# Supplementary Note: Sequential Redesign of a Helical Minibinder against VasD

The target was VasD, the lipoprotein of the type VI secretion system, which helps anchor this bacterial injection machine to the outer membrane. The binder was a 74-residue helical minibinder. Both the structures and the binding outcomes described here were computed; none was measured.

Target sequence: MNRQRYLRLSIQALFLMAFALLSGCGSSSHSVPTHYSLVFRAHPQVNDAAPLKVRVLLLKSDADFMSADFYSLQNNAAGLLGGNLLNSDQFFLMPGQLNKALKGQTTPEARYIGILAEYQSLDGKKWRLSLPLPVPDEGHFYQIWQSSPDELKADIIADISGLRAVNE

Starting binder sequence: DEDEEEREAELMLRLARPFARAFLRLQQKLERADDDDEDEKEEALEELEELAQEFAELAWEMYLRRKRLRAARQ

The two are predicted to dock like this:
């Protein structure tokens, strides 16, 4: 029965076209070496069983990030953090998602990774985390000789009570 | 026009959860498939993840639209 296959393919194609139109301009990804590796997991009931928007911020200092209110960070992180915000990335965690990997490049100025989860209801949830990055050692000869980058590895869990980090 | 916009947003939100579950099920099936070509399997998983992200962005926009429309009716 070719009719049923055609219907499934047509529905998938229509869905993809609708997504492409609503996504706007796609951004190209750069193939650069990773300097941190985060793995996210989401509880099946996270964010009232809706996709959870997560932002990952590369920071010089986490003081303003950790003291700001949620809506200021959600709406104007760049203005609030200013020069302390070196880079940002965002993605969605699907409810029940087991392994969402995020890898990225640090810069010499980077000291922290800030993680912001935009829950639809805040209700005392832990919606932000700060993770310290390894600090480069002073030692020009040693750093030149050992040119492989240090890497922060962390597991992040998003559940109904918020974010938590699970260290090895 | 506002009534039609609200109906569209509500329809999209009703479909958001079953579509999210369908994407996750497809992703799990692809990961468990005993494939001949591991590179092709990895590429398919990456494409499916990209679709899931685009879908989640749509669902987020519909959530915000519905929230805005409900606030205006209050």
């Amino acid at each position: 029965m070719n009719r049923q296959r055609y219907l499934r393919l047509s529905i998938q194609a229509l869905f993809l076209m609708a997504f492409a139109l609503l996504s706007g301009c796609g951004s190209s990804s750069h193939s650069v070496p990773t300097h941190y590796s985060l793995v996210f997991r989401a509880h099946p009931q996270v964010n009232d069983a809706a996709p959870l928007k997560v932002r990952v911020l590369l920071l010089k200092s986490d003081a303003d990030f950790m003291s700001a209110d949620f809506y200021s960070l959600q709406n104007n992180a760049a203005g609030l953090l200013g020069g302390n915000l070196l880079n940002s990335d965002q993605f969605f965690l699907m409810p029940g998602q087991l392994n969402k990997a995020l890898k990225g490049q640090t810069t010499p100025e980077a000291r922290y990774i800030g993680i912001l989860a935009e829950y639809q209801s805040l209700d005392g949830k832990k919606w932000r985390l700060s993770l310290p990055l390894p600090v480069p050692d002073e030692g020009h000869f040693y750093q030149i000789w050992q040119s492989s980058p240090d890497e922060l590895k962390a597991d992040i869990i998003a559940d109904i009570s918020g974010l938590r980090a699970v260290n090895e | 026009d506002e009534d039609e916009e609200e109906r569209e947003a509500e329809l999209m939100l009703r479909l958001a959860r079953p579509f999210a579950r369908a994407f996750l099920r497809l992703q799990q099936k692809l990961e468990r498939a005993d494939d001949d070509d591991e590179d092709e399997k990895e590429e398919a998983l990456e494409e499916l993840e990209e679709l899931a992200q685009e879908f989640a962005e749509l669902a987020w926009e519909m959530y915000l639209r519905r929230k805005r429309l409900r606030a205006a009716r209050q």

The target site combined strands and loops. Its greasy portion included target residues Pro51, Phe92 and Met94, and target Lys53 and Lys100 added positive charge. Target Ala49, Glu118 and Gln120 lay at the loops around them.

Two binder helices covered this surface in the starting model. From helix 1, binder Arg17 packed on target Ala49, while Ala20 and Leu24 packed on target Met94. From helix 2, binder Glu49 formed a salt bridge with target Lys100, and Gln53 hydrogen-bonded to the backbone of target Phe92. Binder Ala56 lay against target Pro51 and Phe92, Glu57 against Phe92, and Trp60 against Lys53, Phe92 and Glu118. Binder Tyr63 touched target Gln120.

Each candidate below was built on the best design so far, called the template, and compared with it.

## 1. Glu49Ala and Glu54Asp

The first candidate carried the mutations Glu49Ala and Glu54Asp, both in helix 2, and its modelled interface deteriorated. In the template, binder Glu49 packed on and paired with target Lys100, whereas Glu54 had no steady target contact. The variant's placement was too uncertain to read new contacts. Alanine has no charge to offer a lysine, which may have contributed, but the two mutations were not separated. The starting design remained the template.

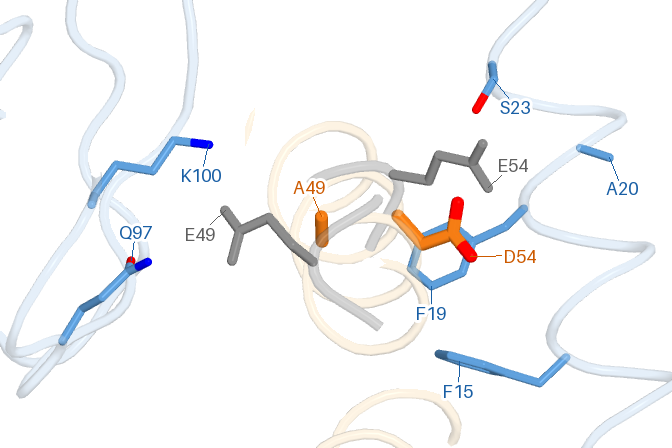
Close-up of Glu49Ala and Glu54Asp near target Gln97 and Lys100, with the old side chains in gray, the new ones in orange and the target's residues in blue. Here and below, any dashes link polar atoms that lie close in one sampled model; the text goes by what most predictions agree on, which may be fewer bonds.

## 2. Glu49Asp and Glu61Arg

Glu49Asp and Glu61Arg, again in helix 2, came next, and computed binding went up. Binder Asp49 kept the salt bridge to target Lys100, as expected of a side chain with the same negative charge. Residue 61 had no steady target contact before or after. The pose also shifted, bringing binder Leu24 against target Gly96, so the gain could not be assigned to either mutation. Both were carried forward in the new template.

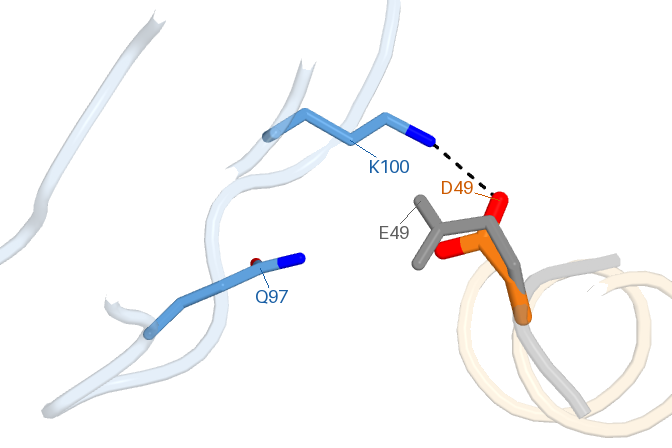
Close-up of Glu49Asp beside target Gln97 and Lys100.

## 3. Arg17Lys and Ala56Gln

This candidate paired Arg17Lys in helix 1 with Ala56Gln in helix 2; predicted affinity fell sharply. In the template, binder Arg17 hydrogen-bonded to the backbone of target Asp48 and packed on target Ala49, while Ala56 sat against target Pro51 and Phe92. No dependable pose emerged for the variant. Glutamine is larger and more polar than alanine, a plausible poor match for that greasy contact, though Arg17Lys may have contributed. The template was unchanged.

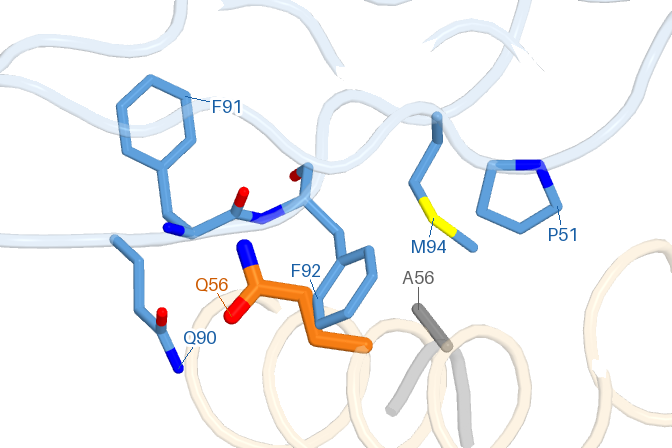
Close-up of Ala56Gln near target Pro51, Phe92 and Met94.

## 4. Gln27Met

Gln27Met, a single mutation in helix 1, was predicted to destabilize the complex. Binder Gln27 had only grazed target Gln97, and Met27 made no steady contact at all. The pose moved too, costing binder Arg17 its packing on target Ala49 and Leu24 its packing on Gly96. Replacing a polar side chain with a greasy one beside a polar glutamine may have been unfavorable. The template stayed in place.

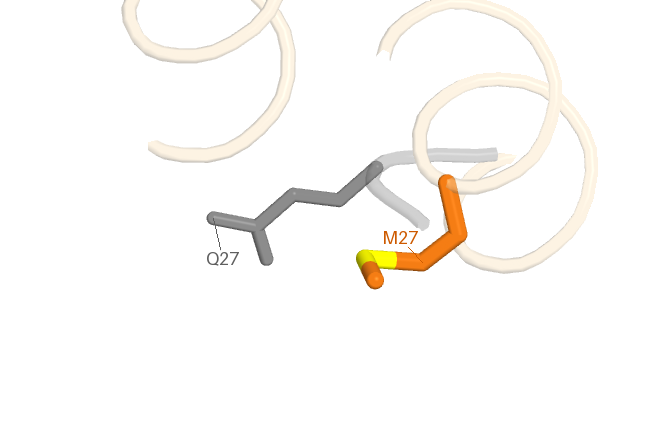
Close-up of Gln27Met, with no target residue close enough to be drawn.

## 5. Ala56Val and Tyr63His

With Ala56Val and Tyr63His, both in helix 2, the modelled interface deteriorated badly. The template had binder Ala56 against target Pro51 and Phe92, and binder Tyr63 against target Gln120. The variant could not be placed reliably, so the fate of these contacts is unknown. Valine is greasy like alanine but bulkier, so crowding at position 56 is one possible cause; losing the tyrosine is another. Neither mutation was kept.

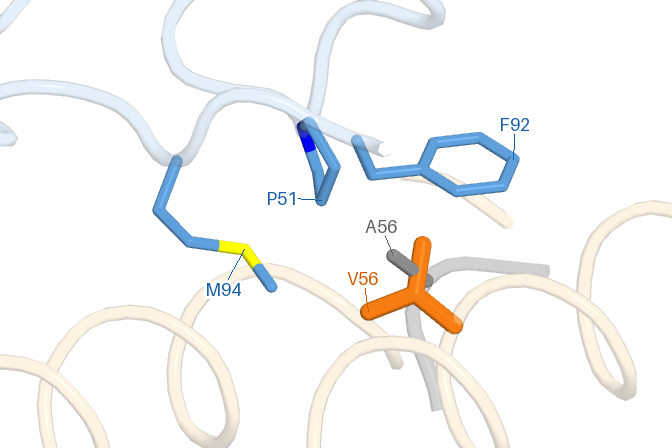
Close-up of Ala56Val near target Pro51, Phe92 and Met94.

## 6. Leu24Met and Gln53Asn

The mutations here were Leu24Met in helix 1 and Gln53Asn in helix 2, and computed binding went down by a large margin. Binder Leu24 had packed on target Gly96 and Gln97. Binder Gln53 had packed on target Phe92 and hydrogen-bonded to its backbone. The new pose was unreliable. Asparagine has the same amide as glutamine on a shorter side chain, so it may not have reached as well, but this pair alone could not show which mutation did the harm. The template did not change.

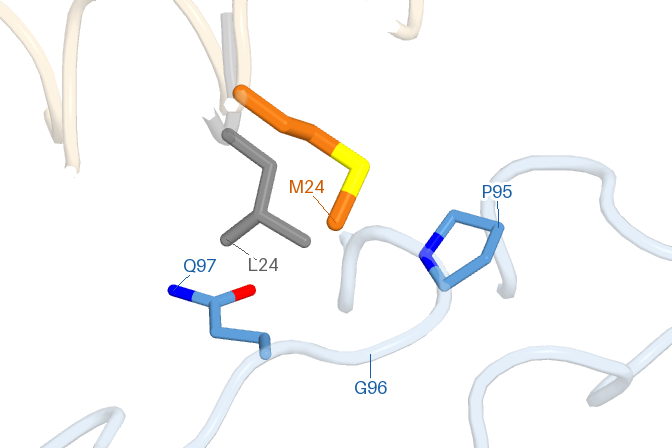
Close-up of Leu24Met near target Pro95, Gly96 and Gln97.

## 7. Gln53Val and Lys67His

Gln53Val was combined with Lys67His, both in helix 2, and predicted affinity dropped steeply. Binder Lys67 had no steady target contact, while Gln53 held its hydrogen bond to the backbone of target Phe92. Once more the model gave no trustworthy arrangement. Valine cannot make a side-chain hydrogen bond, which probably mattered, although Lys67His was not tested apart from it. The earlier template was retained.

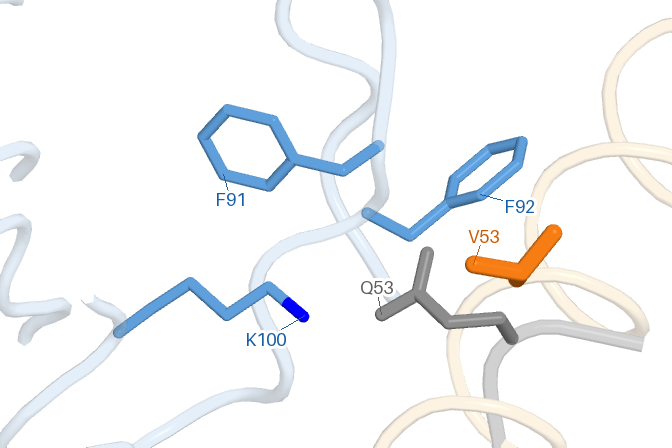
Close-up of Gln53Val near target Phe91, Phe92 and Lys100.

## 8. Leu24Met

Leu24Met was then made alone, and the modelled interface improved greatly. Binder Met24 packed on target Pro44, Pro95 and Gly96, a different spread from leucine's contacts with Gly96 and Gln97. Around it, binder Phe19 gained packing on target Met94, Phe23 on target Gln97, and Gln27 a hydrogen bond to the backbone of Gly96. Methionine's unbranched, flexible side chain may have suited this loop better. The result also points to Gln53Asn, alone or in combination, as the source of the earlier pair's failure. Met24 joined the template.

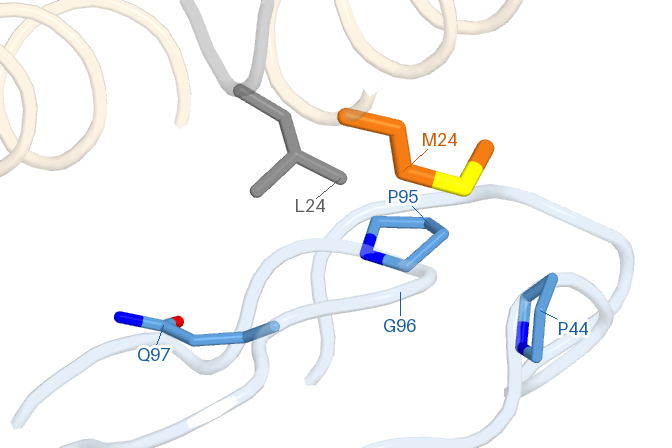
Close-up of Leu24Met near target Pro44, Pro95, Gly96 and Gln97.

## 9. Ala56Met

A lone Ala56Met in helix 2 was predicted to destabilize the complex strongly. Binder Met56 still packed on target Pro51 and Phe92, so the local contacts survived. Elsewhere, binder Phe19 lost target Met94, Phe23 lost Gln97 and Met24 lost Pro44, while Arg17 and Ala20 picked up contacts with Ala50 and Pro51. The larger side chain may have pushed the helices out of their better arrangement. Ala56 remained in the template.

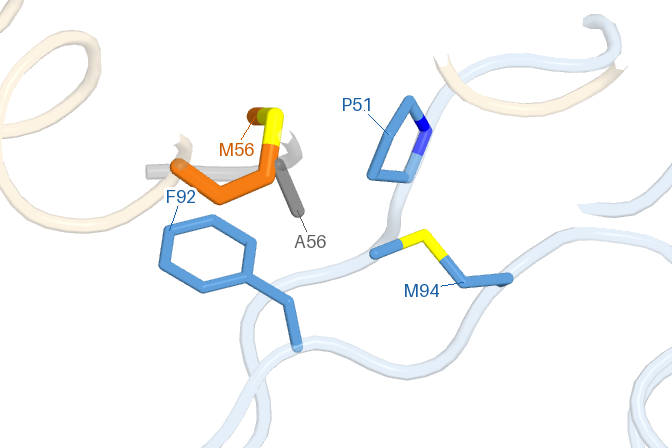
Close-up of Ala56Met near target Pro51, Phe92 and Met94.

## 10. Ala16Met

Ala16Met, in helix 1, sent computed binding down heavily. Binder Ala16 had brushed target Ala49 and Pro51; Met16 packed more fully on Ala50 and Pro51. That local gain came with the loss of binder Met24's contact with target Pro95. The added bulk may have cost more than its new contacts returned. The template kept its alanine.

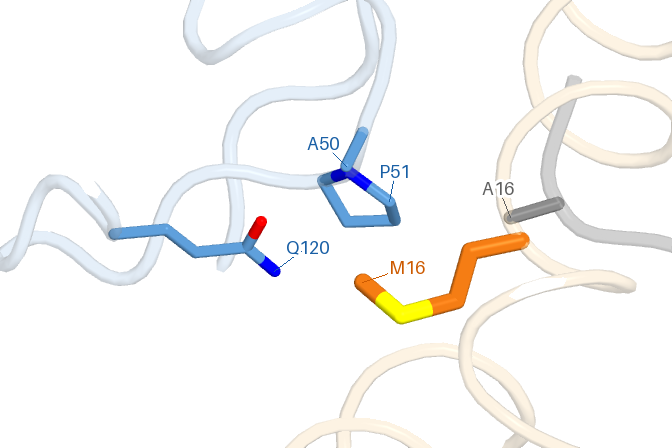
Close-up of Ala16Met near target Ala50, Pro51 and Gln120.

## 11. Gln53Met and Ala56Leu

Gln53Met and Ala56Leu changed two neighboring contact positions in helix 2, and predicted affinity fell by a wide margin. The template's Gln53 hydrogen-bonded to the backbone of target Phe92, and its Ala56 packed on target Pro51 and Phe92. The variant's pose was not dependable. Methionine's side chain cannot replace that hydrogen bond and leucine is bulkier than alanine, so either could have hurt. Both were dropped.

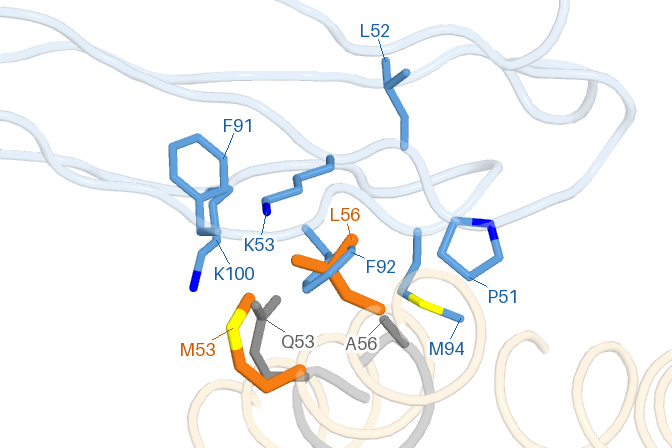
Close-up of Gln53Met and Ala56Leu near target Pro51, Phe92, Met94 and Lys100.

## 12. Ala56Leu and Leu69Arg

This time Ala56Leu accompanied Leu69Arg, also in helix 2, and the modelled interface deteriorated severely. Binder Leu56 held target Pro51 and Phe92 and added Met94, while residue 69 had no steady target contact in either state. The pose shifted, however, and binder Phe19, Phe23 and Met24 lost their contacts with target Met94, Gln97 and Pro44. Extra bulk at position 56 is again a possible cause, with Leu69Arg not excluded. The template was left as it was.

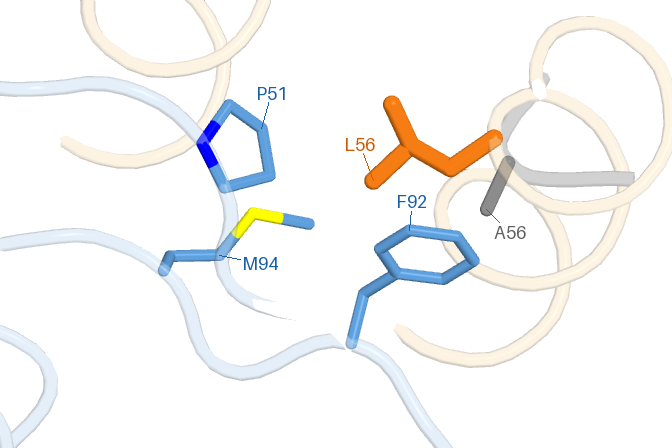
Close-up of Ala56Leu near target Pro51, Phe92 and Met94.

## 13. Arg17Lys and Trp60Phe

Arg17Lys in helix 1 and Trp60Phe in helix 2 together lowered predicted affinity. Binder Lys17 still packed on target Ala49 but lacked arginine's hydrogen bond to the backbone of Asp48. Binder Phe60 stayed on target Lys53 and Phe92 but lost Glu118, consistent with its smaller ring. Tyr63 gained a hydrogen bond to the backbone of target Gln120, while Met24 lost Pro95 and Glu31 lost Leu98. The shares of the two mutations remained unresolved, and neither was adopted.

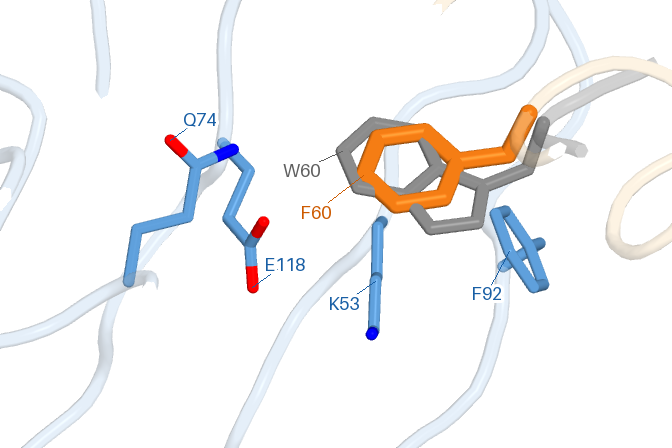
Close-up of Trp60Phe near target Lys53, Gln74, Phe92 and Glu118.

## 14. Phe19Tyr

The single mutation Phe19Tyr, in helix 1, was predicted to destabilize the complex markedly. Binder Phe19 had packed on target Met94; Tyr19 instead only skimmed target Leu14 and Phe15 in a shifted pose. Binder Arg17 lost its contacts with target Asp48 and Ala49, and Ala20 lost Pro95. The added hydroxyl makes the ring more polar, which may have suited the greasy methionine poorly. Phe19 stayed in the template.

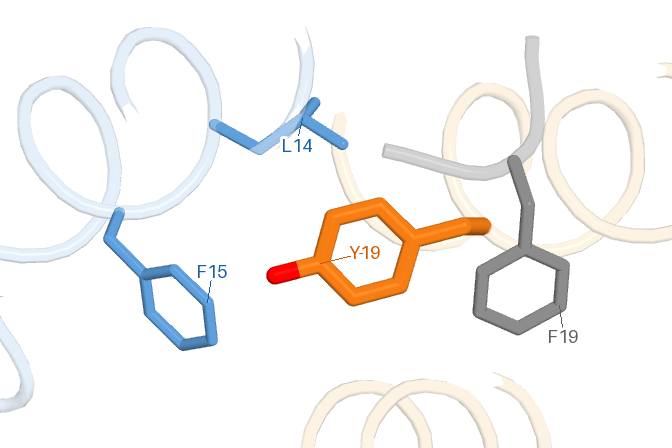
Close-up of Phe19Tyr near target Leu14 and Phe15.

## 15. Glu31Ala and Trp60Phe

Glu31Ala in helix 1 was joined to Trp60Phe in helix 2, and computed binding went down. Binder Glu31 had packed on target Leu98, which the shorter Ala31 merely grazed. Phe60 again kept target Lys53 and Phe92 but lost Glu118. Both side chains became smaller, so reduced contact may explain the result, without showing which loss mattered more. The template was not replaced.

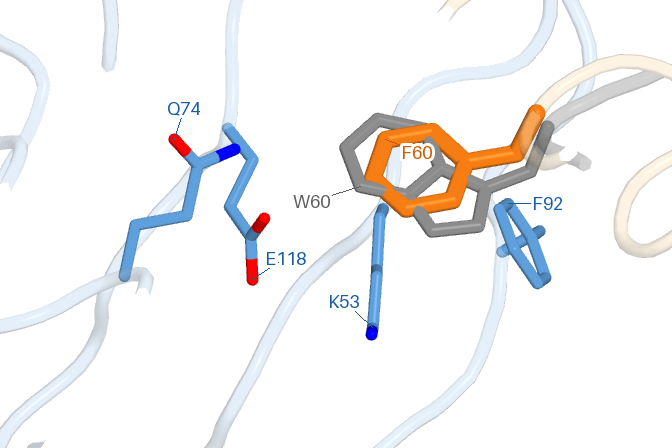
Close-up of Trp60Phe near target Lys53, Gln74, Phe92 and Glu118.

## 16. Ala16Met and Ala56Ile

Ala16Met and Ala56Ile enlarged one alanine on each helix, and the modelled interface deteriorated sharply. Binder Met16 packed on target Pro51, and Ile56 touched Pro51, Phe92 and Met94. Yet the pose shifted: binder Phe19 lost Met94, Ala20 lost Pro95 and Phe23 lost Gln97. The added volume may have displaced helix 1, though the pair does not divide the blame. Both alanines were retained.

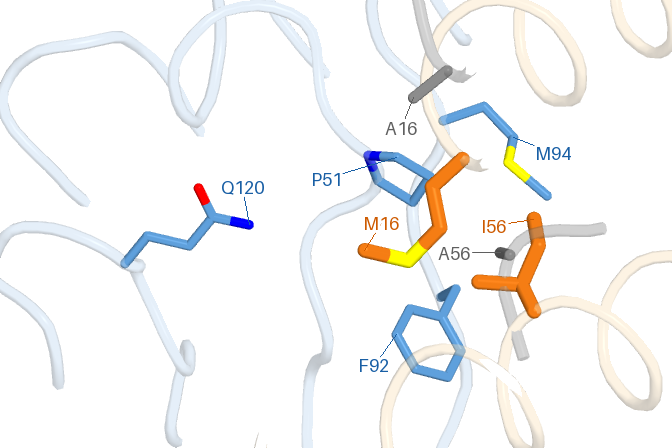
Close-up of Ala16Met and Ala56Ile near target Pro51, Phe92, Met94 and Gln120.

## 17. Gln28Glu and Leu30Ile

Gln28Glu and Leu30Ile, both in helix 1, were predicted to stabilize the complex. Neither position had a steady target contact before or after, and the one listed change was a loss, binder Glu31's packing on target Leu98. The contacts therefore do not explain the gain, nor can it be assigned to one mutation. Both entered the template.

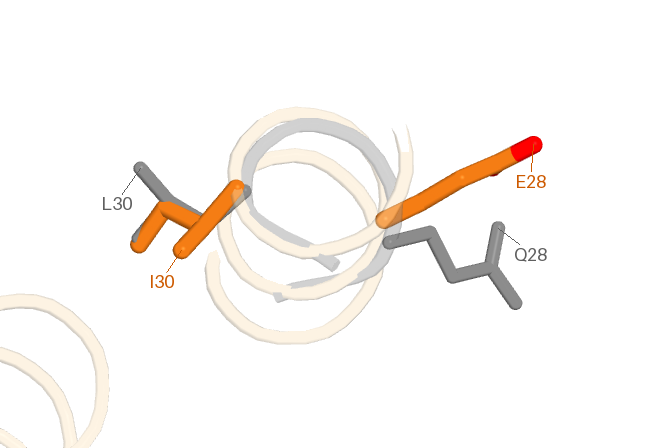
Close-up of Gln28Glu and Leu30Ile, with no target residue close enough to be drawn.

## The final design

The last template was the best design overall, with computed binding far better than the starting design's and a confidently modelled interface. It carried Leu24Met, Gln28Glu, Leu30Ile, Glu49Asp and Glu61Arg.

Final binder sequence: DEDEEEREAELMLRLARPFARAFMRLQEKIERADDDDEDEKEEALEELDELAQEFAELAWRMYLRRKRLRAARQ

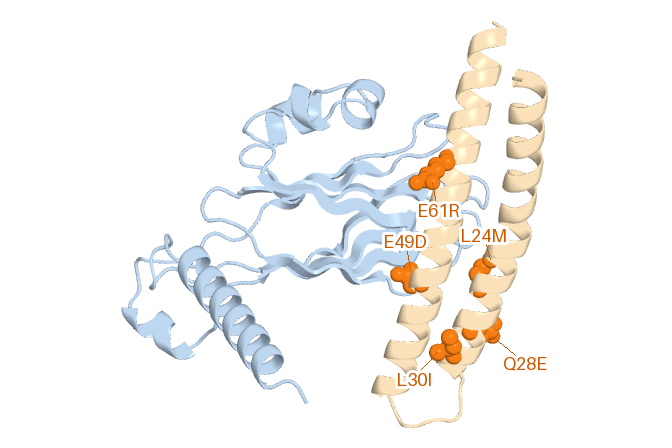
The whole final complex, with the target in pale blue, the binder in pale orange and the side chains that differ from the start as orange spheres.

## What this target wants from a binder

The predictions favor a close fit of two helices over the target's greasy centre. On helix 1, they favor methionine at position 24, against target Pro44, Pro95 and Gly96, and phenylalanine rather than tyrosine at 19, against Met94. Glutamine is preferred to methionine at 27, where the final model shows hydrogen bonds to the backbone of target Gly96 and Leu98.

On helix 2, position 56 calls for a small side chain. Methionine alone was strongly unfavorable there, and glutamine, valine, leucine and isoleucine all appeared in pairs that did badly. Position 16 likewise favors alanine over methionine. Glutamine appears important at 53, facing target Phe92: asparagine, valine and methionine each belonged to a failing pair, with the case against asparagine strengthened by the success of Leu24Met alone.

A negative charge at 49 suits target Lys100, and aspartate was present in the favored designs, though its separate effect is unknown. Tryptophan at 60 and arginine at 17 also seem worth keeping, but their replacements were tested only in pairs. The main thing to avoid is bulk at the tight alanine positions: new local contacts there did not make up for what was lost in the predictions.